# A nanobody at the surface of an NlpC/P60 domain

Target, an NlpC/P60 domain-containing protein from Streptomycetaceae (possibly one domain of it): MESAIQFATGQLGKPYVWGGDGPDGYDCSGLVQQAYRRAGIELPRVADDQYLATTPVSPGQLRRGDLIFWSSNGRVSGIHHVAIYLGDNRYIEAPHAGAKVRISVLSSGYFPTHLGRP

Starting nanobody: QVQLVQSGGGLVQAGGSLRLSCAASVRIFDLVIMGWYRQAPGKQRELVADIYVNGNTDYADSGKGRFTISRDNAKNTVYLQMNRLKPEDTAVYYCHALSLSGGVYDAWGQGTQVTVSS

Predicted structure:
């Protein structure tokens, strides 16, 4: 878990690139896949498959290293974004086109719909 | 505990320049983000610039093209060079650092006043 987080922090400020899996830019699931590869965990390439490869966790069990996911319709098939949770309501993400890899704060107005432990 | 000590700031005429400094009590390689925020009276604290552990930078639109963040690793110091200052740049400027070692830990400098007269 810590090696995945260390890898992800090494990517701060790199651009979001649709379909990107490094080293010069990442999309949301590409960042997660590459980060967890450093921890010896091979995750699928796309976000909804990444969730299916995790053990679901409840919000009260969320911890540093867990994956957090956003779904447009509340279902796994609607998952369109993934990030790595850092603890203390912080997460690291490749957010969207026009933005860079960054650390963000969880918000009640945009709370993750699915949580999973790799 | 990370401590941040700021220096610089003061009163300057519009069009002038200032350099702010922020010295950290730990090696800046141990901090994933260092940066600068500012707060004008009656307004929310807002990001000005970040420098990440990997050397990448990110700038808010308000100072882009006029402000430059840099670091001196040997002195554990981050700088904000502010050029072509405008009265709307008047604010208290705060140095910020983020550590992910052993949790998520923010550190803030004491604040320094920058006043730009027209």
């Amino acid at each position: 878990m810590e090696s995945a987080i260390q890898f992800a922090t090494g990517q701060l400020g790199k651009p979001y690139v649709w379909g990107g899996d490094g080293p010069d830019g990442y999309d949301c699931s590409g960042l997660v896949q590459q980060a967890y590869r450093r921890a010896g965990i091979e995750l699928p390439r796309v976000a909804d498959d990444q969730y299916l490869a995790t053990t679901p966790v409840s919000p009260g069990q969320l911890r540093r290293g867990d994956l957090i996911f956003w779904s447009s319709n509340g279902r796994v098939s609607g998952i369109h974004h993934v990030a790595i949770y850092l603890g203390d309501n912080r997460y690291i993400e490749a957010p969207h086109a026009g933005a860079k890899v960054r650390i963000s704060v969880l918000s009640s107005g945009y709370f993750p719909t699915h949580l999973g432990r790799p | 505990q990370v401590q941040l000590v700021q220096s610089g700031g003061g009163l300057v005429q519009a069009g002038g320049s200032l350099r702010l400094s922020c010295a950290a009590s730990v090696r800046i390689f141990d901090l994933v983000i260092m940066g600068w925020y500012r707060q004008a009276p009656g307004k929310q604290r807002e990001l000005v610039a970040d420098i990440y552990v990997n050397g990448n930078t990110d700038y808010a639109d308000s100072g882009k093209g006029r402000f430059t963040i840099s670091r001196d690793n040997a002195k554990n110091t981050v700088y904000l060079q502010m050029n072509r200052l405008k009265p709307e740049d008047t604010a208290v400027y705060y140095c910020h650092a983020l550590s992910l070692s052993g949790g998520v830990y923010d550190a803030w400098g004491q604040g320094t006043q920058v006043t730009v007269s027209s």

The site on the target spans a helix carrying T9 and G10, the following loop with L12 and G13, strand residues L86, G87, R90 and I103, and loop residues R64 and D88. The nanobody's CDR1 and CDR2 meet the T9–G13 segment, while CDR3 lies against the strands and reaches R64. Numbering is sequential along each chain and follows no antibody scheme.

All structures and binding effects here are computed, and none has been tested experimentally. Each design is made from the best one so far, called the parent, and mutations are always in the nanobody.

## The CDR1 region

Benchmarked against the starting nanobody, F29S/M34V ranks higher for predicted binding. Neither position makes steady contact with the target, before or after, so contacts do not explain the gain. Smaller side chains might alter how CDR1 settles, but their separate effects are unknown. Both mutations are carried forward.

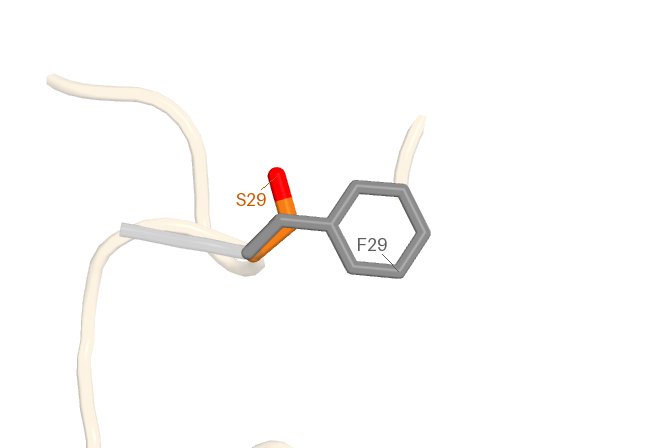
F29S, with no target residue near enough to draw; close-ups show old side chains in gray, new ones in orange and target residues in blue. Each close-up shows one of several predicted models, with close polar atoms joined by dashes; the text follows the consensus of the predictions, so the two can differ.

## CDR2 and CDR3 across the site

Predicted affinity after Y52V/N56M is sharply reduced. In the parent, Y52 rests against target L12 and G13, and N56 hydrogen-bonds to the L12 backbone. The variant cannot be placed reliably on the target, so its contacts are unknown. A ring can cover the flat surface beside a glycine, which valine may be too short to do. The parent stays, as it does whenever a design ranks lower.

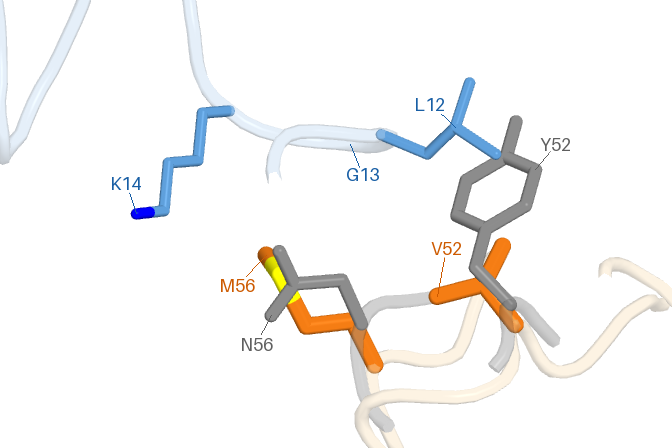
Y52V and N56M beside target L12, G13 and K14.

For N54R/V104K, modelled binding is far weaker than the parent's. N54 lies against target G10 and hydrogen-bonds to the backbone of G10 and L12, while V104 nestles against target L86, G87, D88 and R90. No dependable binding mode emerges. Both replacements are long and cationic, probably a poor match for close-fitting positions, and the lysine could also be repelled by R90.

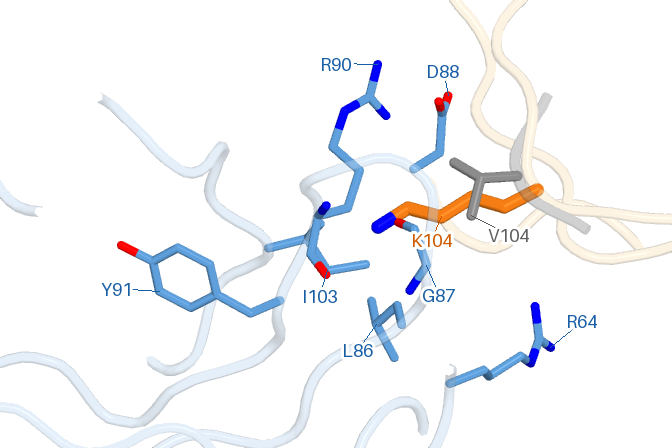
V104K, laid onto the parent's pose, near target L86, G87, D88 and R90.

Compared with the parent, L100T/G103S ranks far lower for predicted binding. Originally, both nanobody residues hydrogen-bond through their backbones to target R64, and L100 also touches target L86. T100 keeps its hydrogen bond but loses the L86 contact, and S103 makes no steady contact. Threonine offers less nonpolar surface, and serine may disfavor a backbone shape open to glycine. Even a backbone contact can depend on which residue supplies it.

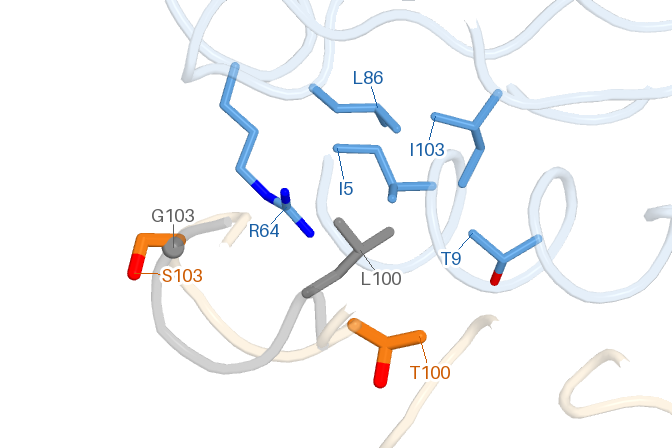
L100T and G103S near target R64, L86 and I103.

With N56L/L98K, expected affinity falls steeply. The design replaces N56, which bonds to the target's L12 backbone, and L98, which leans on target I103. Its placement is uncertain. Putting a charge against isoleucine is a plausible cost, since lysine would have to shed water there, but the two mutations cannot be separated.

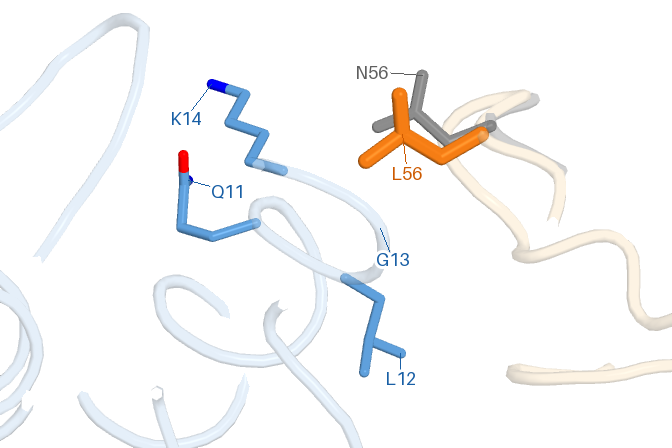
N56L, laid onto the parent's pose, beside target L12, G13 and K14.

The L100I/D106Y variant is predicted to bind much more weakly than the parent, and has no well-defined pose. Tyrosine cannot reproduce the salt bridge from D106 to target R90. Isoleucine stays nonpolar but branches closer to the backbone, which might disturb L100's fit against target L86 or its bond to R64.

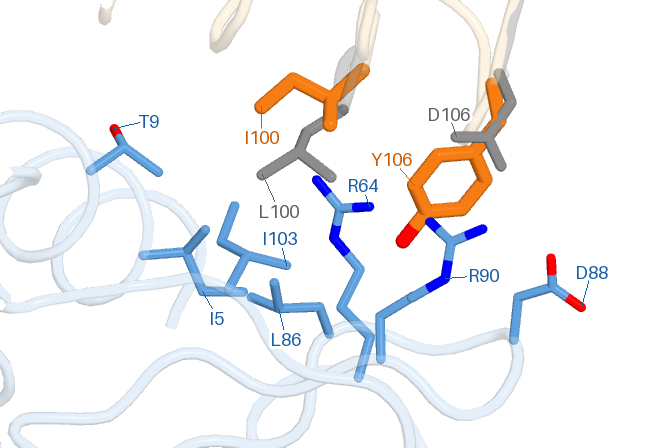
L100I and D106Y, laid onto the parent's pose, near target R64, L86 and R90.

## The T9–G13 segment and neighboring strands

Set against the parent, V32Y/N56T ranks far lower in modelled binding. V32 normally sits against target T9, and N56 reaches the L12 backbone. The variant finds no convincing position. Tyrosine may be too bulky for the space beside the helix, while the effect of the shorter threonine is unresolved.

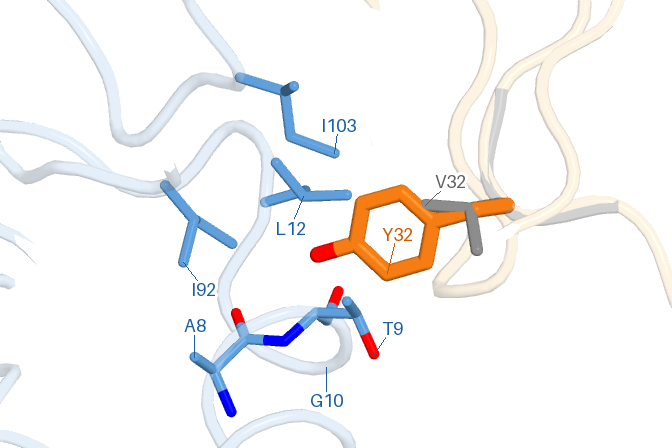
V32Y, laid onto the parent's pose, near target T9, G10, L12 and I103.

Computed affinity after N56K/G103L is greatly reduced, and the binding geometry is unclear. The parent's N56 bonds to target L12 and its G103 to target R64. Lysine would bring a positive charge near target K14, and leucine adds bulk where there was no side chain. Together with G103S, this suggests that CDR3 benefits from glycine here.

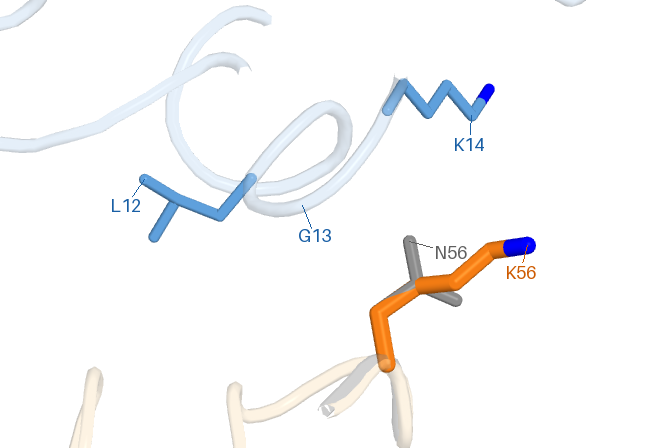
N56K, laid onto the parent's pose, beside target L12, G13 and K14.

For N54L/D106S, predicted binding is far weaker than the parent's, with no trustworthy arrangement of the complex. Leucine resembles asparagine in size but lacks the amide suited to the target's G10 and L12 backbone. Serine lacks the charge that pairs D106 with target R90. Either loss could matter, and the design weakens the polar chemistry of both loops at once.

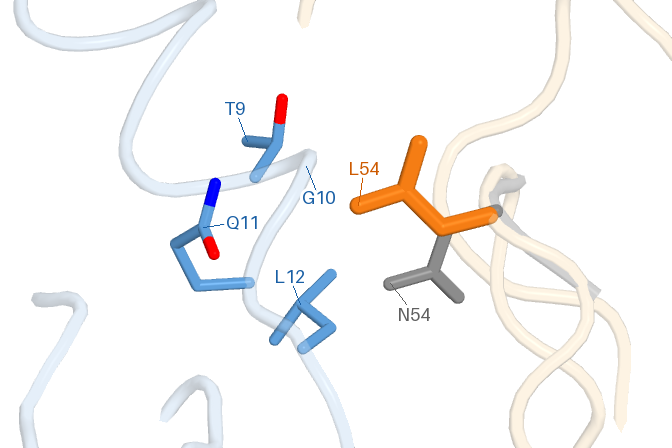
N54L, laid onto the parent's pose, beside target T9, G10, Q11 and L12.

Benchmarked against the parent, V32A/L98R ranks much lower for predicted binding. The model puts the nanobody in a different pose. V32's contact with target T9 gives way to A32 grazing target L52, and L98's contact with target I103 gives way to a salt bridge from R98 to target D48. The new ion pair evidently does not make up for the original fit.

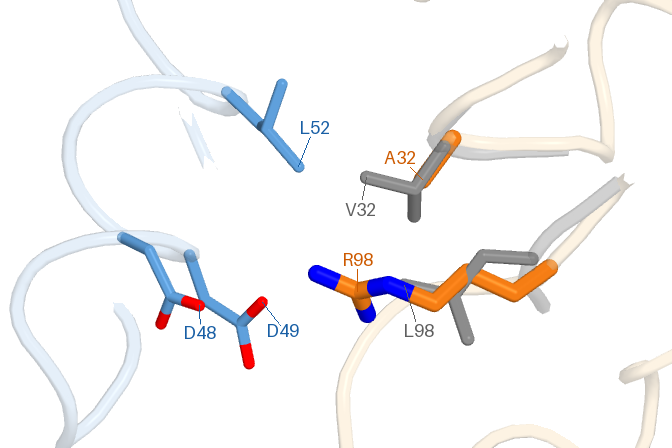
V32A and L98R, with the old binder laid onto the new pose, near target D48, D49 and L52.

Expected affinity after Y52H/V104T drops heavily, and the pose is unresolved. Histidine keeps a ring where Y52 covers target L12 and G13, but a smaller, more polar one. Threonine keeps the shape of V104 but offers a hydroxyl in place of a methyl to the target's L86–R90 patch. These contacts may depend on nonpolar surface as well as shape.

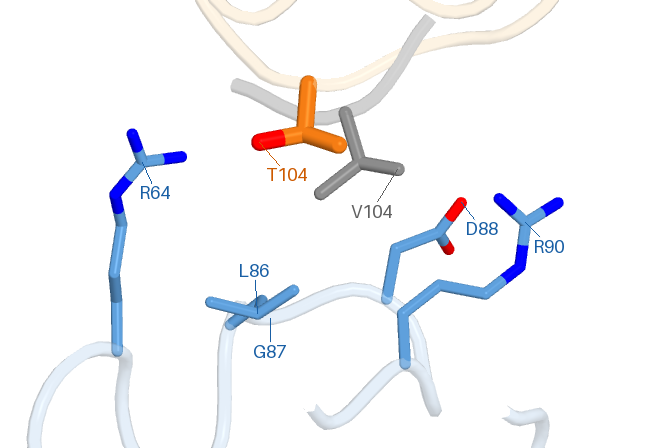
V104T, laid onto the parent's pose, near target L86, G87, D88 and R90.

The V32T/Y52I variant has far weaker computed binding than the parent and cannot be positioned with confidence. Threonine adds polarity where V32 meets target T9, and isoleucine removes the ring lying over target L12 and G13. As with Y52V, a branched aliphatic side chain may be a poor substitute for that broad face.

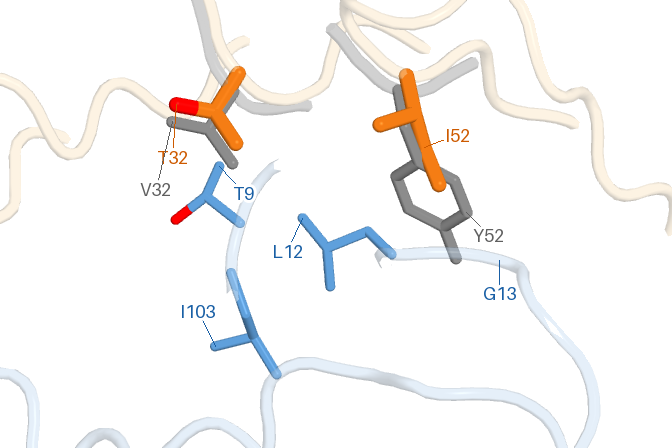
V32T and Y52I near target T9, L12, G13 and I103.

## The CDR2 flank and the CDR3 patch

Relative to the parent, D58N/V104L ranks far lower for predicted binding. In the parent, D58 forms a salt bridge with target K100, which neutral asparagine cannot maintain. Leucine extends further than V104 and may crowd target L86, G87 and D88. With no reliable model of the complex, neither explanation can be singled out.

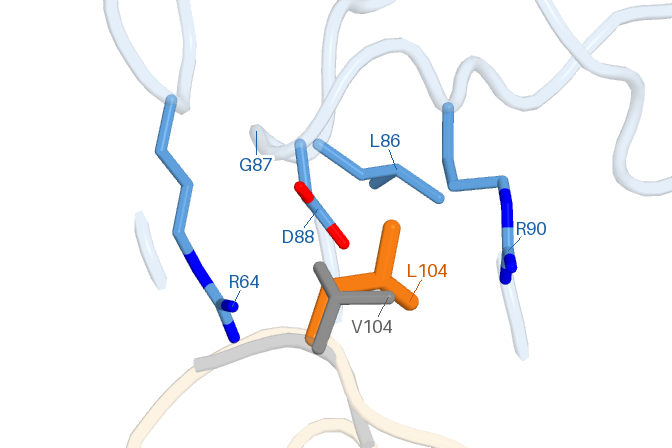
V104L, laid onto the parent's pose, near target L86, G87, D88 and R90.

Modelled affinity after N56I/L100F is sharply reduced, and no clear docking geometry appears. Isoleucine cannot make N56's side-chain hydrogen bond to target L12, though the cost of that is unknown. Phenylalanine puts a rigid ring where L100 fits by target L86 and R64. Given the threonine and isoleucine designs, leucine's particular shape may matter here.

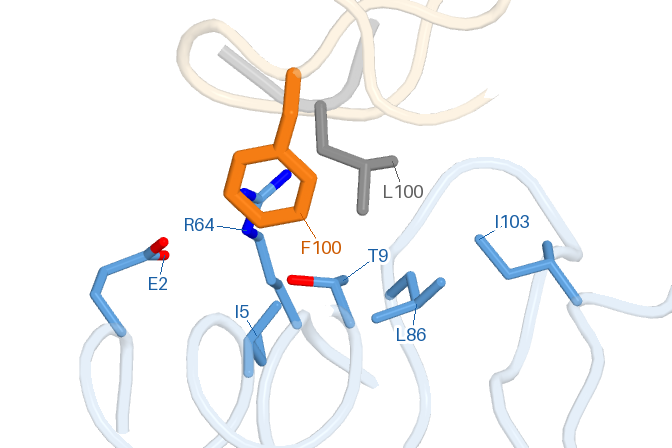
L100F, laid onto the parent's pose, near target I5, T9, R64 and L86.

For D58S/L98I, predicted binding is much weaker than the parent's, and the placement is again doubtful. Serine gives up the charge that pairs D58 with target K100, while isoleucine reshapes L98's contact with target I103. Both designs that neutralize D58 fare poorly, consistent with a useful salt bridge, although each also alters CDR3.

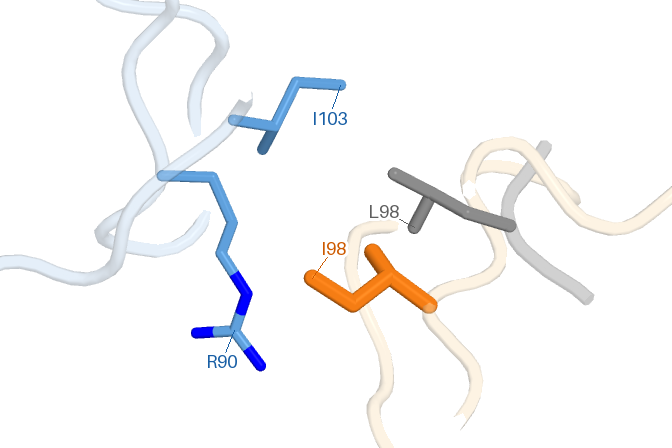
L98I near target R90 and I103.

Compared with the parent, N56Y/L98Q ranks far lower in expected binding and yields no credible pose. A large ring replaces the amide that bonds to target L12, and a polar amide replaces the leucine against target I103. Like lysine and arginine, glutamine probably suits that nonpolar contact poorly.

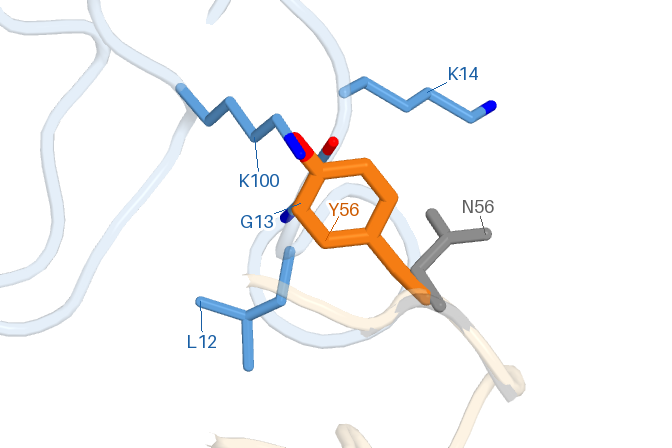
N56Y, laid onto the parent's pose, near target L12, G13, K14 and K100.

Predicted affinity after V53I/N56L is improved. I53 only brushes target T9, as V53 did. L56 gives up the hydrogen bond to target L12 and instead lies against target G13 and K14, plausibly using the nonpolar stretch of the lysine side chain. That hydrogen bond is therefore dispensable here, which points to L98K as the likelier liability in N56L/L98K. Neither mutation can be credited alone, and both pass into the new parent.

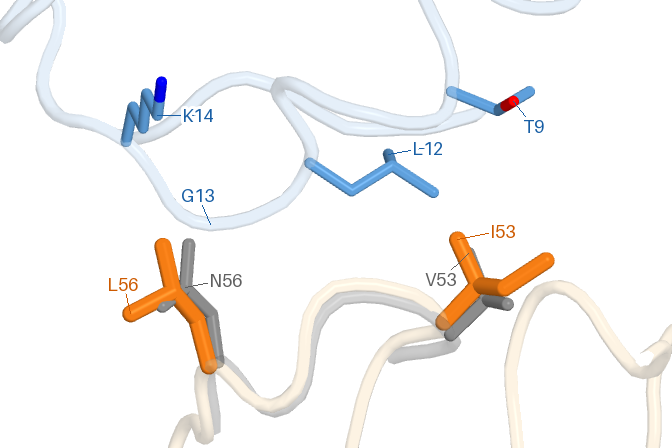
V53I and N56L beside target T9, L12, G13 and K14.

The Y52V/L98F variant is predicted to bind far more weakly than this new parent, and its pose is uncertain. Valine again removes the ring covering target L12 and G13, and phenylalanine may be too large for L98's place against target I103. Keeping a position hydrophobic does not guarantee a fit.

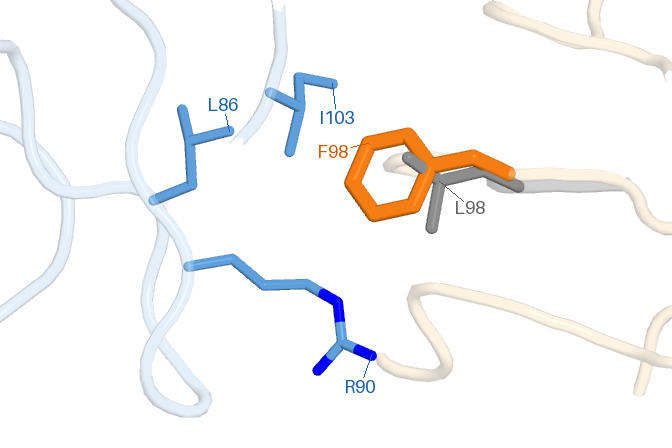
L98F near target L86, R90 and I103.

## The whole interface

The best design overall carries F29S/M34V/V53I/N56L. Its predicted binding is far better than that of the starting nanobody, and its interface is modelled with confidence.

Final sequence: QVQLVQSGGGLVQAGGSLRLSCAASVRISDLVIVGWYRQAPGKQRELVADIYINGLTDYADSGKGRFTISRDNAKNTVYLQMNRLKPEDTAVYYCHALSLSGGVYDAWGQGTQVTVSS

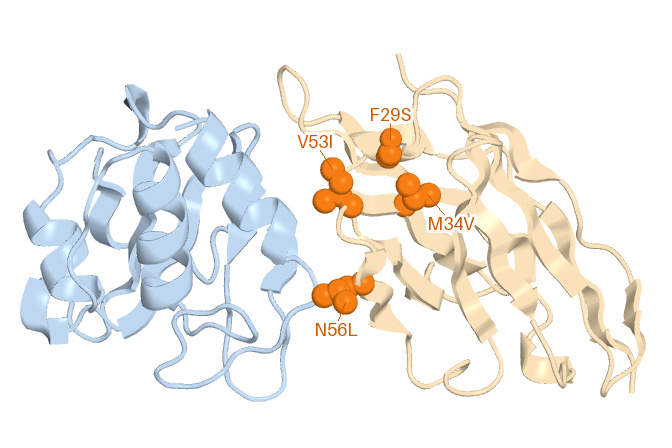
The final complex, with the target in pale blue, the nanobody in pale orange and side chains that differ from the start as orange spheres.

Because mutations come in pairs, preferences at single positions remain inferences. Along the target's T9–K14 segment, the predictions favor a nanobody with a small nonpolar V32 against T9, an aromatic Y52 over L12 and G13, and the N54 amide beside the exposed backbone. Position 56 has more latitude, accepting asparagine or, in the best design, leucine.

In CDR3, they favor L98 against target I103, L100 against target L86, and a compact V104 on the target's L86–R90 patch. Glycine at nanobody position 103 appears to help preserve the backbone bonding to target R64. Acidic D58 and D106 complement target K100 and R90.

The predictions argue against neutralizing those acids, adding charge or polarity at the nonpolar contacts, and changing the size or branching of closely fitted side chains. The favored designs leave these contacts intact and vary the residues around them.